Side chains at the interface of a minibinder and ribosomal protein bS16

The starting design is a 65-residue, three-helix minibinder against bacterial small ribosomal subunit protein bS16. Its first helix lies along the target's C-terminal helix, its second meets a loop and nearby arginines, and its third runs between that C-terminal helix and the target's strands.

Target: MSLRIRLARGGAKKRPFYRIVVADSRSPRDGRFIEKLGTFDPMLPRDHERRVVLKDERVKYWLGVGALPSDRVARFLGLSGLTEARKVPEQTKQAQPKAKAQERLREAEEKARAAAEAAASAEG

Starting design: GFLEFFEKLFSYDIDDPNFFDNALDLMQSYYYEVKGGAEFTEIKQEVFFEFFDLFIELEEEEEED

Computed backbone of the complex, before any changes:
């Protein structure tokens, strides 16, 4: 069993909002989790005090048990002072995940251009 | 405008270790620039928030493999 501290989508369709949770790494990202450890509101400015809220003692507990935070969560922990600030990682990303992400981004770019052009036509 | 925002967003290099931070910063900055304005229509909002979620989901998927 491998424990991870990661983001799980919450909030409304037009209101991105994420829970910071500890869960088994084999569980679906937005499925069952063991405990909610905080929140991440990406709509708030980076320096807003409520953009990332952490239950410090609960986070410390799960880190001590050996739970591994995702890169995004680890950045939050470093910024909040619960762990040492992270150095920028070396360029050693896996080719398979990067290639898949690039494909999804290309699809998204085409969709965004079509939507932006459609929006301009509807308004014009 | 909206097209320029997406052109800038997609100019970022996914191989950059700060790619997702840069993308989120750009999306947030654009949102606060246009929110409440008449040109930020419902259709544009739907596309914008879909991309907001996409970038966060992509970052988490790359890390959970």
């Amino acid at each position: 069993m491998s424990l991870r501290i990661r983001l799980a989508r919450g909030g409304a369709k037009k209101r991105p909002f994420y829970r910071i949770v500890v869960a088994d790494s084999r569980s679906p990202r937005d499925g069952r989790f063991i405990e909610k450890l905080g929140t991440f509101d990406p709509m708030l400015p980076r320096d807003h005090e409520r953009r990332v809220v952490l239950k410090d003692e609960r986070v410390k507990y799960w880190l001590g048990v050996g739970a591994l935070p995702s890169d995004r969560v680890a950045r939050f922990l470093g910024l909040s002072g619960l762990t040492e600030a992270r150095k920028v990682p070396e360029q050693t990303k896996q080719a398979q995940p990067k290639a898949k992400a690039q494909e999804r981004l290309r699809e998204a770019e085409e969709k965004a251009r079509a939507a932006a052009e459609a929006a301009a036509s509807a308004e014009g | 405008g909206f097209l320029e925002f997406f052109e800038k967003l997609f100019s970022y290099d996914i191989d950059d270790p700060n790619f997702f931070d840069n993308a989120l910063d750009l999306m947030q900055s654009y949102y606060y620039e246009v929110k409440g304005g008449a040109e930020f229509t419902e259709i544009k909002q739907e596309v914008f928030f879909e991309f907001f979620d996409l970038f966060i989901e992509l970052e988490e998927e790359e890390e959970e493999d």

All structures and effects on binding described here come from computation, not experiment. Mutated residues belong to the binder, and the partners they touch belong to the target.

1. What happens on mutating Glu63 to Ser, where the third helix touches Ser70 and Asp71? The mutant scores above the start and becomes the running best. Serine keeps both contacts and the hydrogen bond to Asp71's backbone, so the gain probably comes from removing a negative charge beside that aspartate.

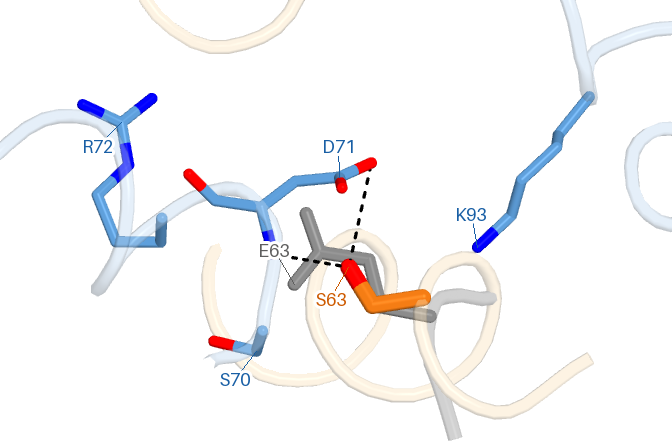
Glu63 to Ser near target Ser70 and Asp71, with the old side chain gray, the new one orange and target residues blue. These views use one predicted model apiece and draw its polar contacts as dashes; the description keeps to bonds found in a majority of the models.

2. Neighbouring Glu62 only grazes Pro97, Lys98 and Ala101, so what does Glu62 to Phe do? The ranking hardly moves, and glutamate stays. Phenylalanine rests against Gln96 and Ala101 and makes a backbone hydrogen bond to Gln96, but these contacts apparently add little.

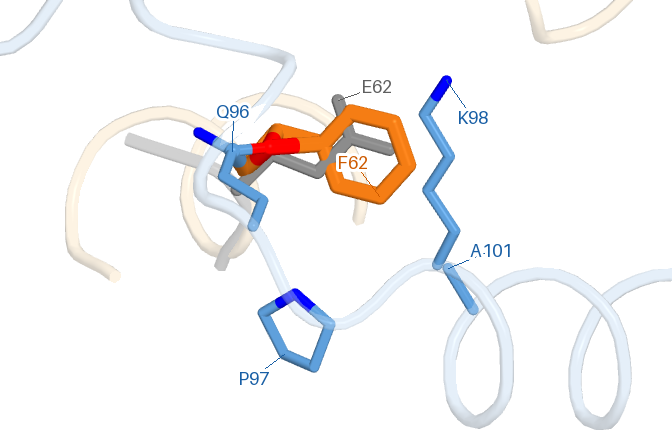
Glu62 to Phe beside target Gln96, Pro97, Lys98 and Ala101.

3. How does Phe52 to Val fare, where the third helix presses on Pro16, Pro42 and Met43? It ranks higher and is carried forward. Valine reaches the same partners, and binder Phe48 now meets target Met43, suggesting that a smaller side chain lets the helix settle more comfortably.

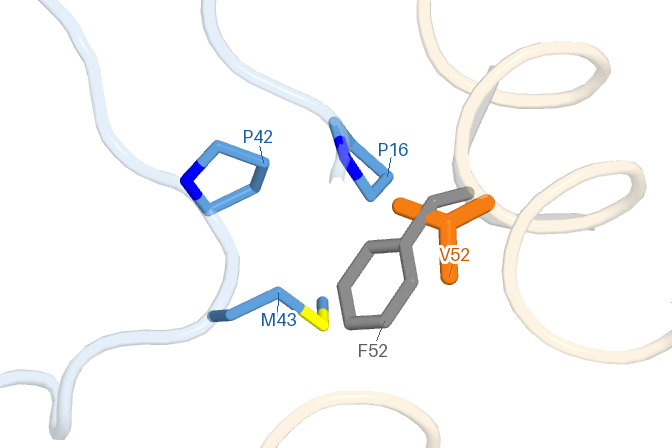
Phe52 to Val among target Pro16, Pro42 and Met43.

4. Phe6 in the first helix covers Ala112 and Ala116, while loop residue Pro17 brushes Arg75: what of Phe6 to Val with Pro17 to Glu? This mutant scores far below the running best and is dropped. It cannot be placed reliably on the target. Lost packing or a looser loop could be responsible, but the two are not separated.

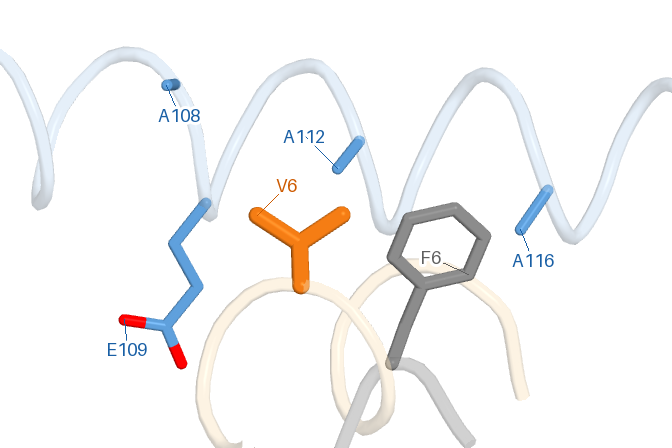
Phe6 to Val, laid onto the earlier design's pose, near target Ala112 and Ala116.

5. What follows from Tyr31 to Gln, where the second helix leans on Met43? The mutation is expected to hurt, so tyrosine remains. Glutamine still touches Met43, but a flexible polar side chain probably covers methionine less well than an aromatic ring.

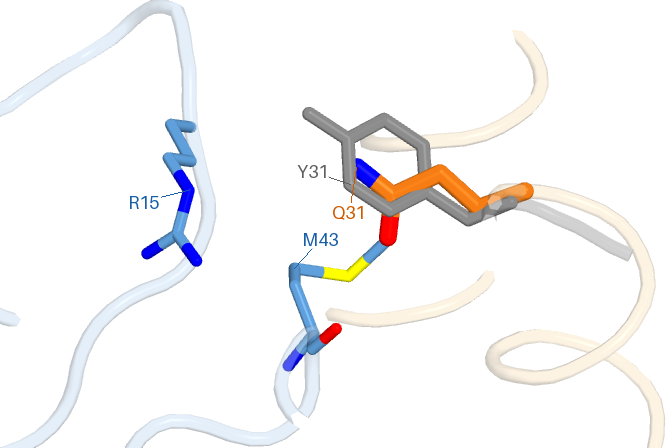
Tyr31 to Gln with target Arg15 and Met43.

6. Phe48 contacts Met43 from the third helix, so how does Phe48 to Leu compare? It scores about level and is not kept. Leucine has no stable target contact, while binder Ile56 gains target Phe40. The ring's contribution seems either small or offset elsewhere.

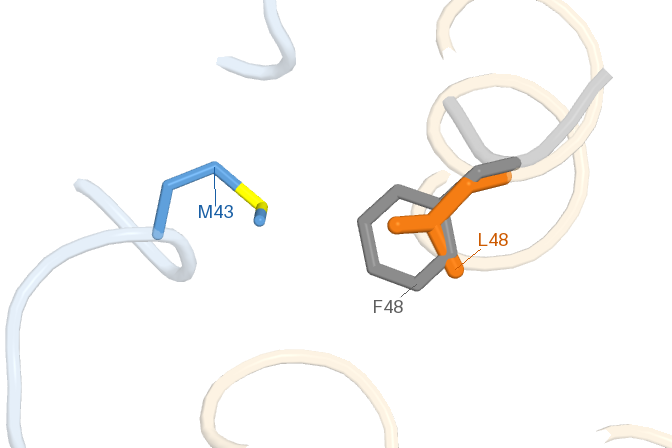
Phe48 to Leu beside target Met43.

7. What about Tyr32 to Gln, where the second helix rests on Pro45? The mutant ranks higher and becomes the running best. Glutamine keeps that contact and hydrogen-bonds to Met43's backbone, while binder Glu50 and Glu61 form salt bridges with Lys111 and Arg29. These may contribute together, though tyrosine made the same backbone bond in the starting design.

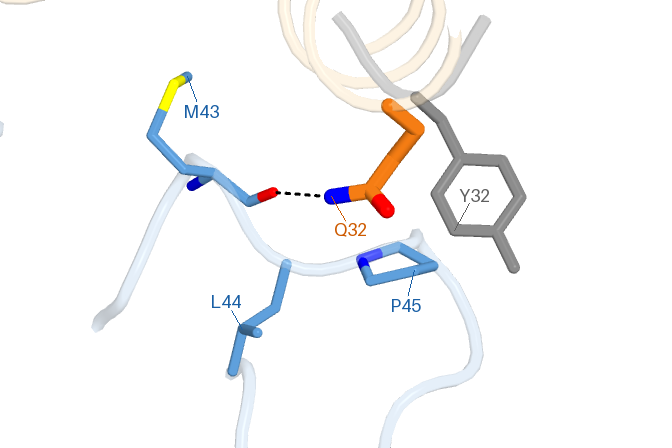
Tyr32 to Gln along target Met43, Leu44 and Pro45.

8. Phe20 in the second helix skims Arg72, and Glu60 in the third hydrogen-bonds to Ser70 and Leu7's backbone: how do Phe20 to Trp and Glu60 to Met fare together? The pair scores below the running best and is set aside. Tryptophan still only skims Arg72, and methionine touches Leu7 without either bond. Binder Ile14 and Phe19 also leave Leu105, so either mutation could be at fault.

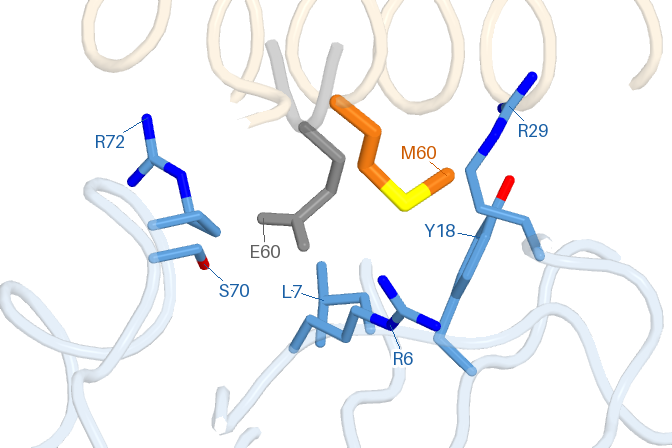
Glu60 to Met near target Leu7 and Ser70.

9. Does Phe51 to Leu matter, where the third helix covers Ala108 and Ala112? The rank is essentially unchanged, and phenylalanine stays. Leucine holds only Ala112, which suggests that the full ring is dispensable.

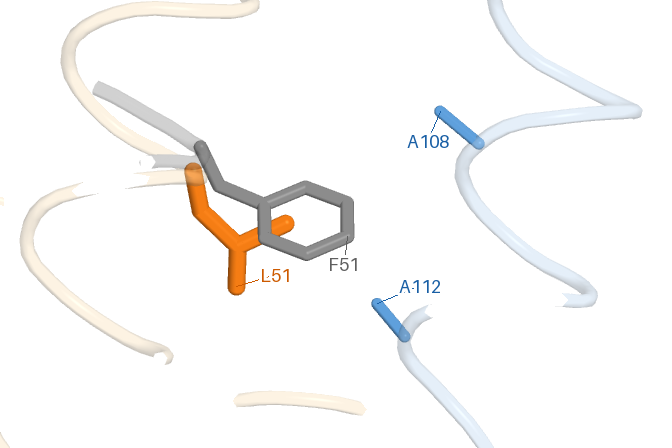
Phe51 to Leu facing target Ala108 and Ala112.

10. With second-helix Leu24 against Arg72 and third-helix Glu64 paired with Arg29, what comes of Leu24 to Met plus Glu64 to Met? The mutant ranks lower, and neither is kept. Met24 retains Arg72, while Met64 trades the salt bridge for contact with Arg4 and Ser70. Losing an acid among arginines is a plausible cost, although Met24 may share the blame.

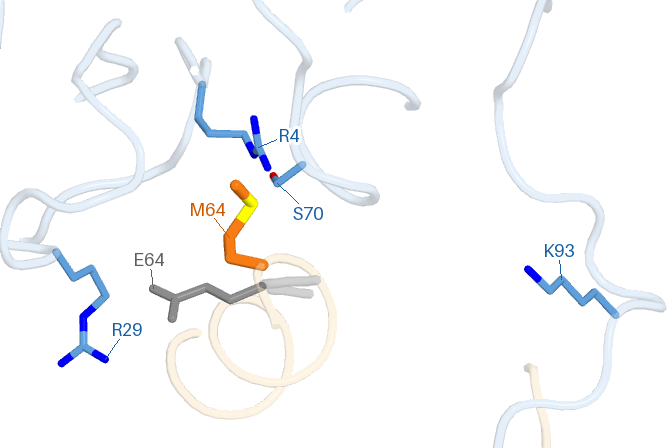
Glu64 to Met near target Arg4, Arg29 and Ser70.

11. What is the effect of Leu3 to Glu, where the first helix touches Ala116? It is expected to make little difference and is not adopted. Glutamate finds no lasting partner, so this peripheral contact probably contributes little.

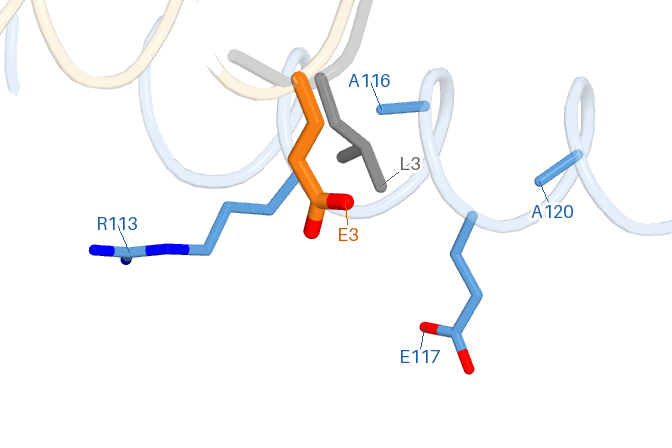
Leu3 to Glu near target Arg113, Ala116 and Glu117.

12. Terminal Gly1 has no regular partner, and third-helix Glu59 forms a salt bridge with Arg72: what of Gly1 to Ser with Glu59 to Gln? Together they are expected to hurt, and both are discarded. Serine remains free, while glutamine hydrogen-bonds to Arg72. The lost charge pairing is the likelier cause, though it is not tested alone.

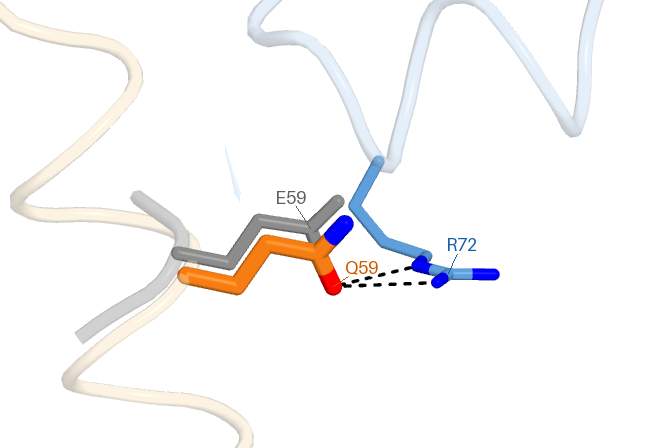
Glu59 to Gln beside target Arg72.

13. How do Phe19 to Met and Asp53 to Ile fare, given that second-helix Phe19 touches Leu105 while third-helix Asp53 pairs with Arg9, contacts Pro16 and hydrogen-bonds to Tyr18? The mutant ranks far lower and is rejected. No dependable pose emerges. Isoleucine cannot replace aspartate's polar bonds, which may explain the fall, but losing the Phe19 ring could also matter.

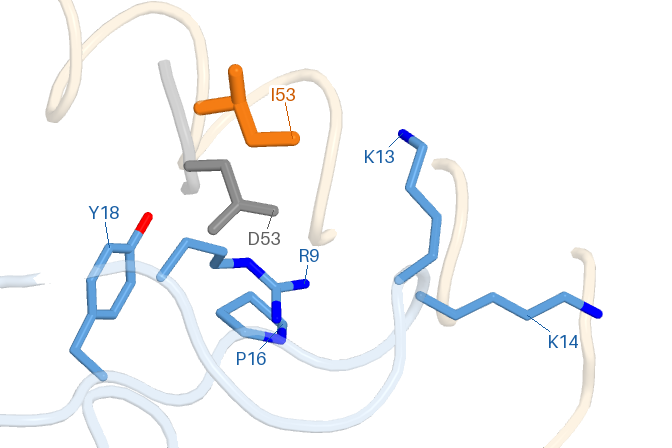
Asp53 to Ile, laid onto the earlier design's pose, near target Arg9, Pro16 and Tyr18.

14. What does Asp15 to Met do to a loop position paired with Lys98? It scores about the same, leaving the running best in place. Methionine gives up the salt bridge and touches Pro97, so the bridge appears replaceable.

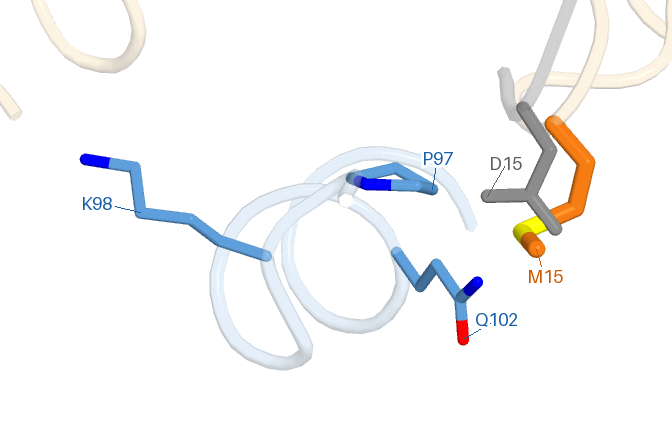
Asp15 to Met near target Pro97, Lys98 and Gln102.

15. In the second helix, Gln28 and Gln32 rest on Pro45, and Gln32 bonds to Met43's backbone: what about Gln28 to Lys with Gln32 to Tyr? The pair scores below the running best, so both glutamines stay. Tyrosine keeps the bond and touches Met43 and Pro45, while lysine only grazes the loop near Arg46 and Arg51. Charge repulsion may add to the cost of undoing the earlier gain at position 32.

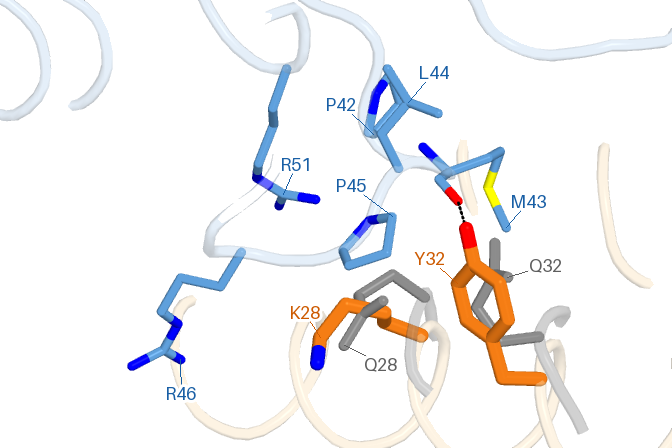
Gln28 to Lys and Gln32 to Tyr near target Met43, Pro45, Arg46 and Arg51.

16. Does Asp65 to Gln matter, at a chain end with no settled target contact? It is expected to help and joins the running best. Glutamine has no settled contact either, although binder Glu64 gains a salt bridge with Arg6. That bridge also appears in mutants that rank level, so the contacts do not clearly explain the gain.

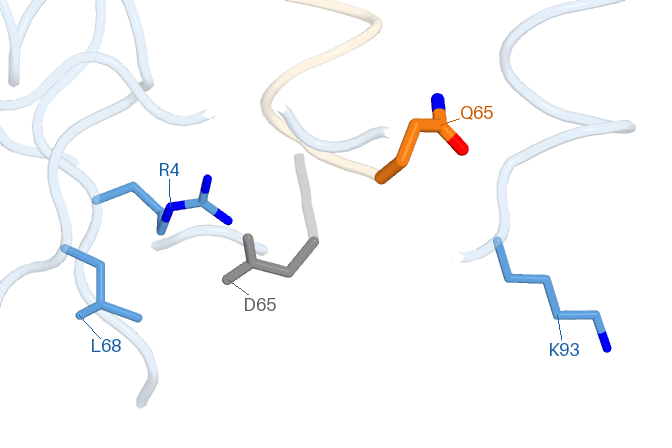
Asp65 to Gln with target Arg4, Leu68 and Lys93.

17. How does Asp15 to Asn compare, again at the loop's salt bridge with Lys98? It ranks about level, and aspartate stays. Asparagine merely brushes Gln102, which suggests, as methionine did, that this charge is not essential.

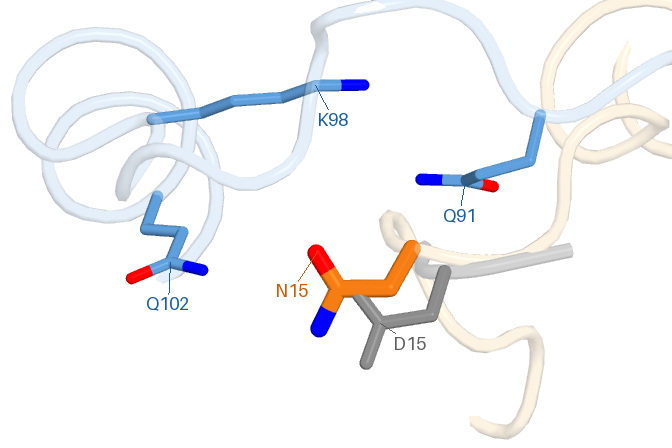
Asp15 to Asn near target Lys98 and Gln102.

18. First-helix Phe6 touches Ala112, and third-helix Phe51 touches Ala108, Lys111 and Ala112: what results from Phe6 to Ile with Phe51 to Leu? The mutant scores above the running best and replaces it. Isoleucine keeps Ala112, leucine lightly touches both alanines, and binder Glu7 and Phe10 gain Arg113 and Leu105 respectively. Smaller side chains may let the helices fit together better. Leu51 alone was neutral in an earlier background, which points to Ile6 or the combination.

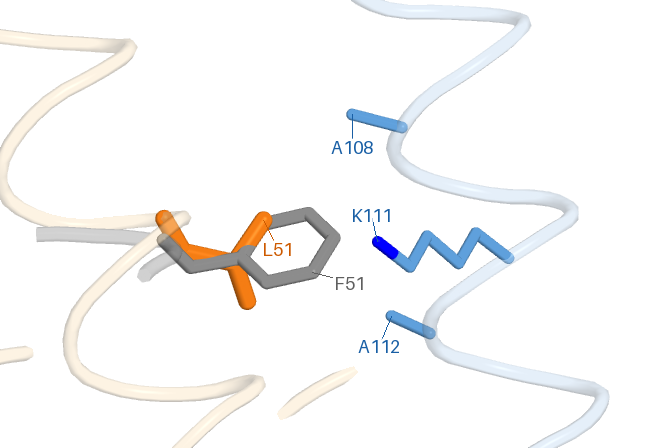
Phe51 to Leu beside target Ala108, Lys111 and Ala112.

This last mutant is the overall best. It ranks far higher than the start and has a confidently predicted interface. It carries Phe6 to Ile, Tyr32 to Gln, Phe51 to Leu, Phe52 to Val, Glu63 to Ser and Asp65 to Gln.

Final design: GFLEFIEKLFSYDIDDPNFFDNALDLMQSYYQEVKGGAEFTEIKQEVFFELVDLFIELEEEESEQ

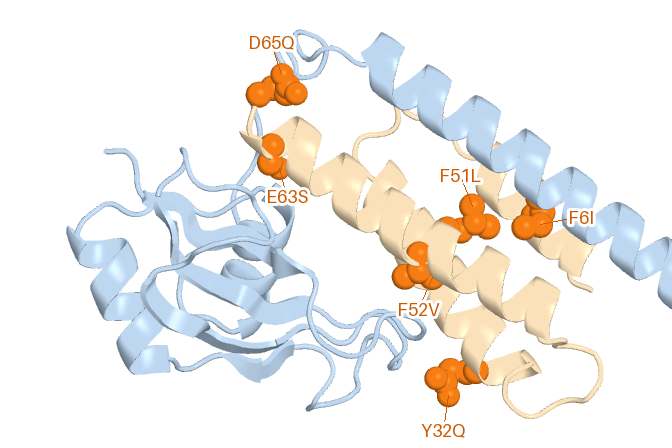
The final complex, with the target pale blue, the binder pale orange and side chains that differ from the start as orange spheres.

The predictions favor a binder that covers two hydrophobic surfaces. Around target Pro16, Pro42 and Met43, they favor a compact Val52 and an aromatic Tyr31, with Gln32 bonding to the loop's backbone. Along the target's C-terminal helix, they favor Ile6 together with Leu51 by the alanines, while binder Phe10, Phe19, Phe55 and Leu58 cover Leu105.

They also favor keeping binder acids at 53, 59, 60 and 64, facing target arginines and hydrogen-bond donors, although that evidence comes from paired mutations. Beside target Asp71, position 63 does better with a small, neutral polar residue. Binder positions 3, 15, 48 and 62 tolerate the substitutions tried. The changes to avoid, by these predictions, are an acid at 63, glutamine at 31 and, less certainly, lysine at 28, Val6 combined with Glu17, or hydrophobic replacements for those anchoring acids.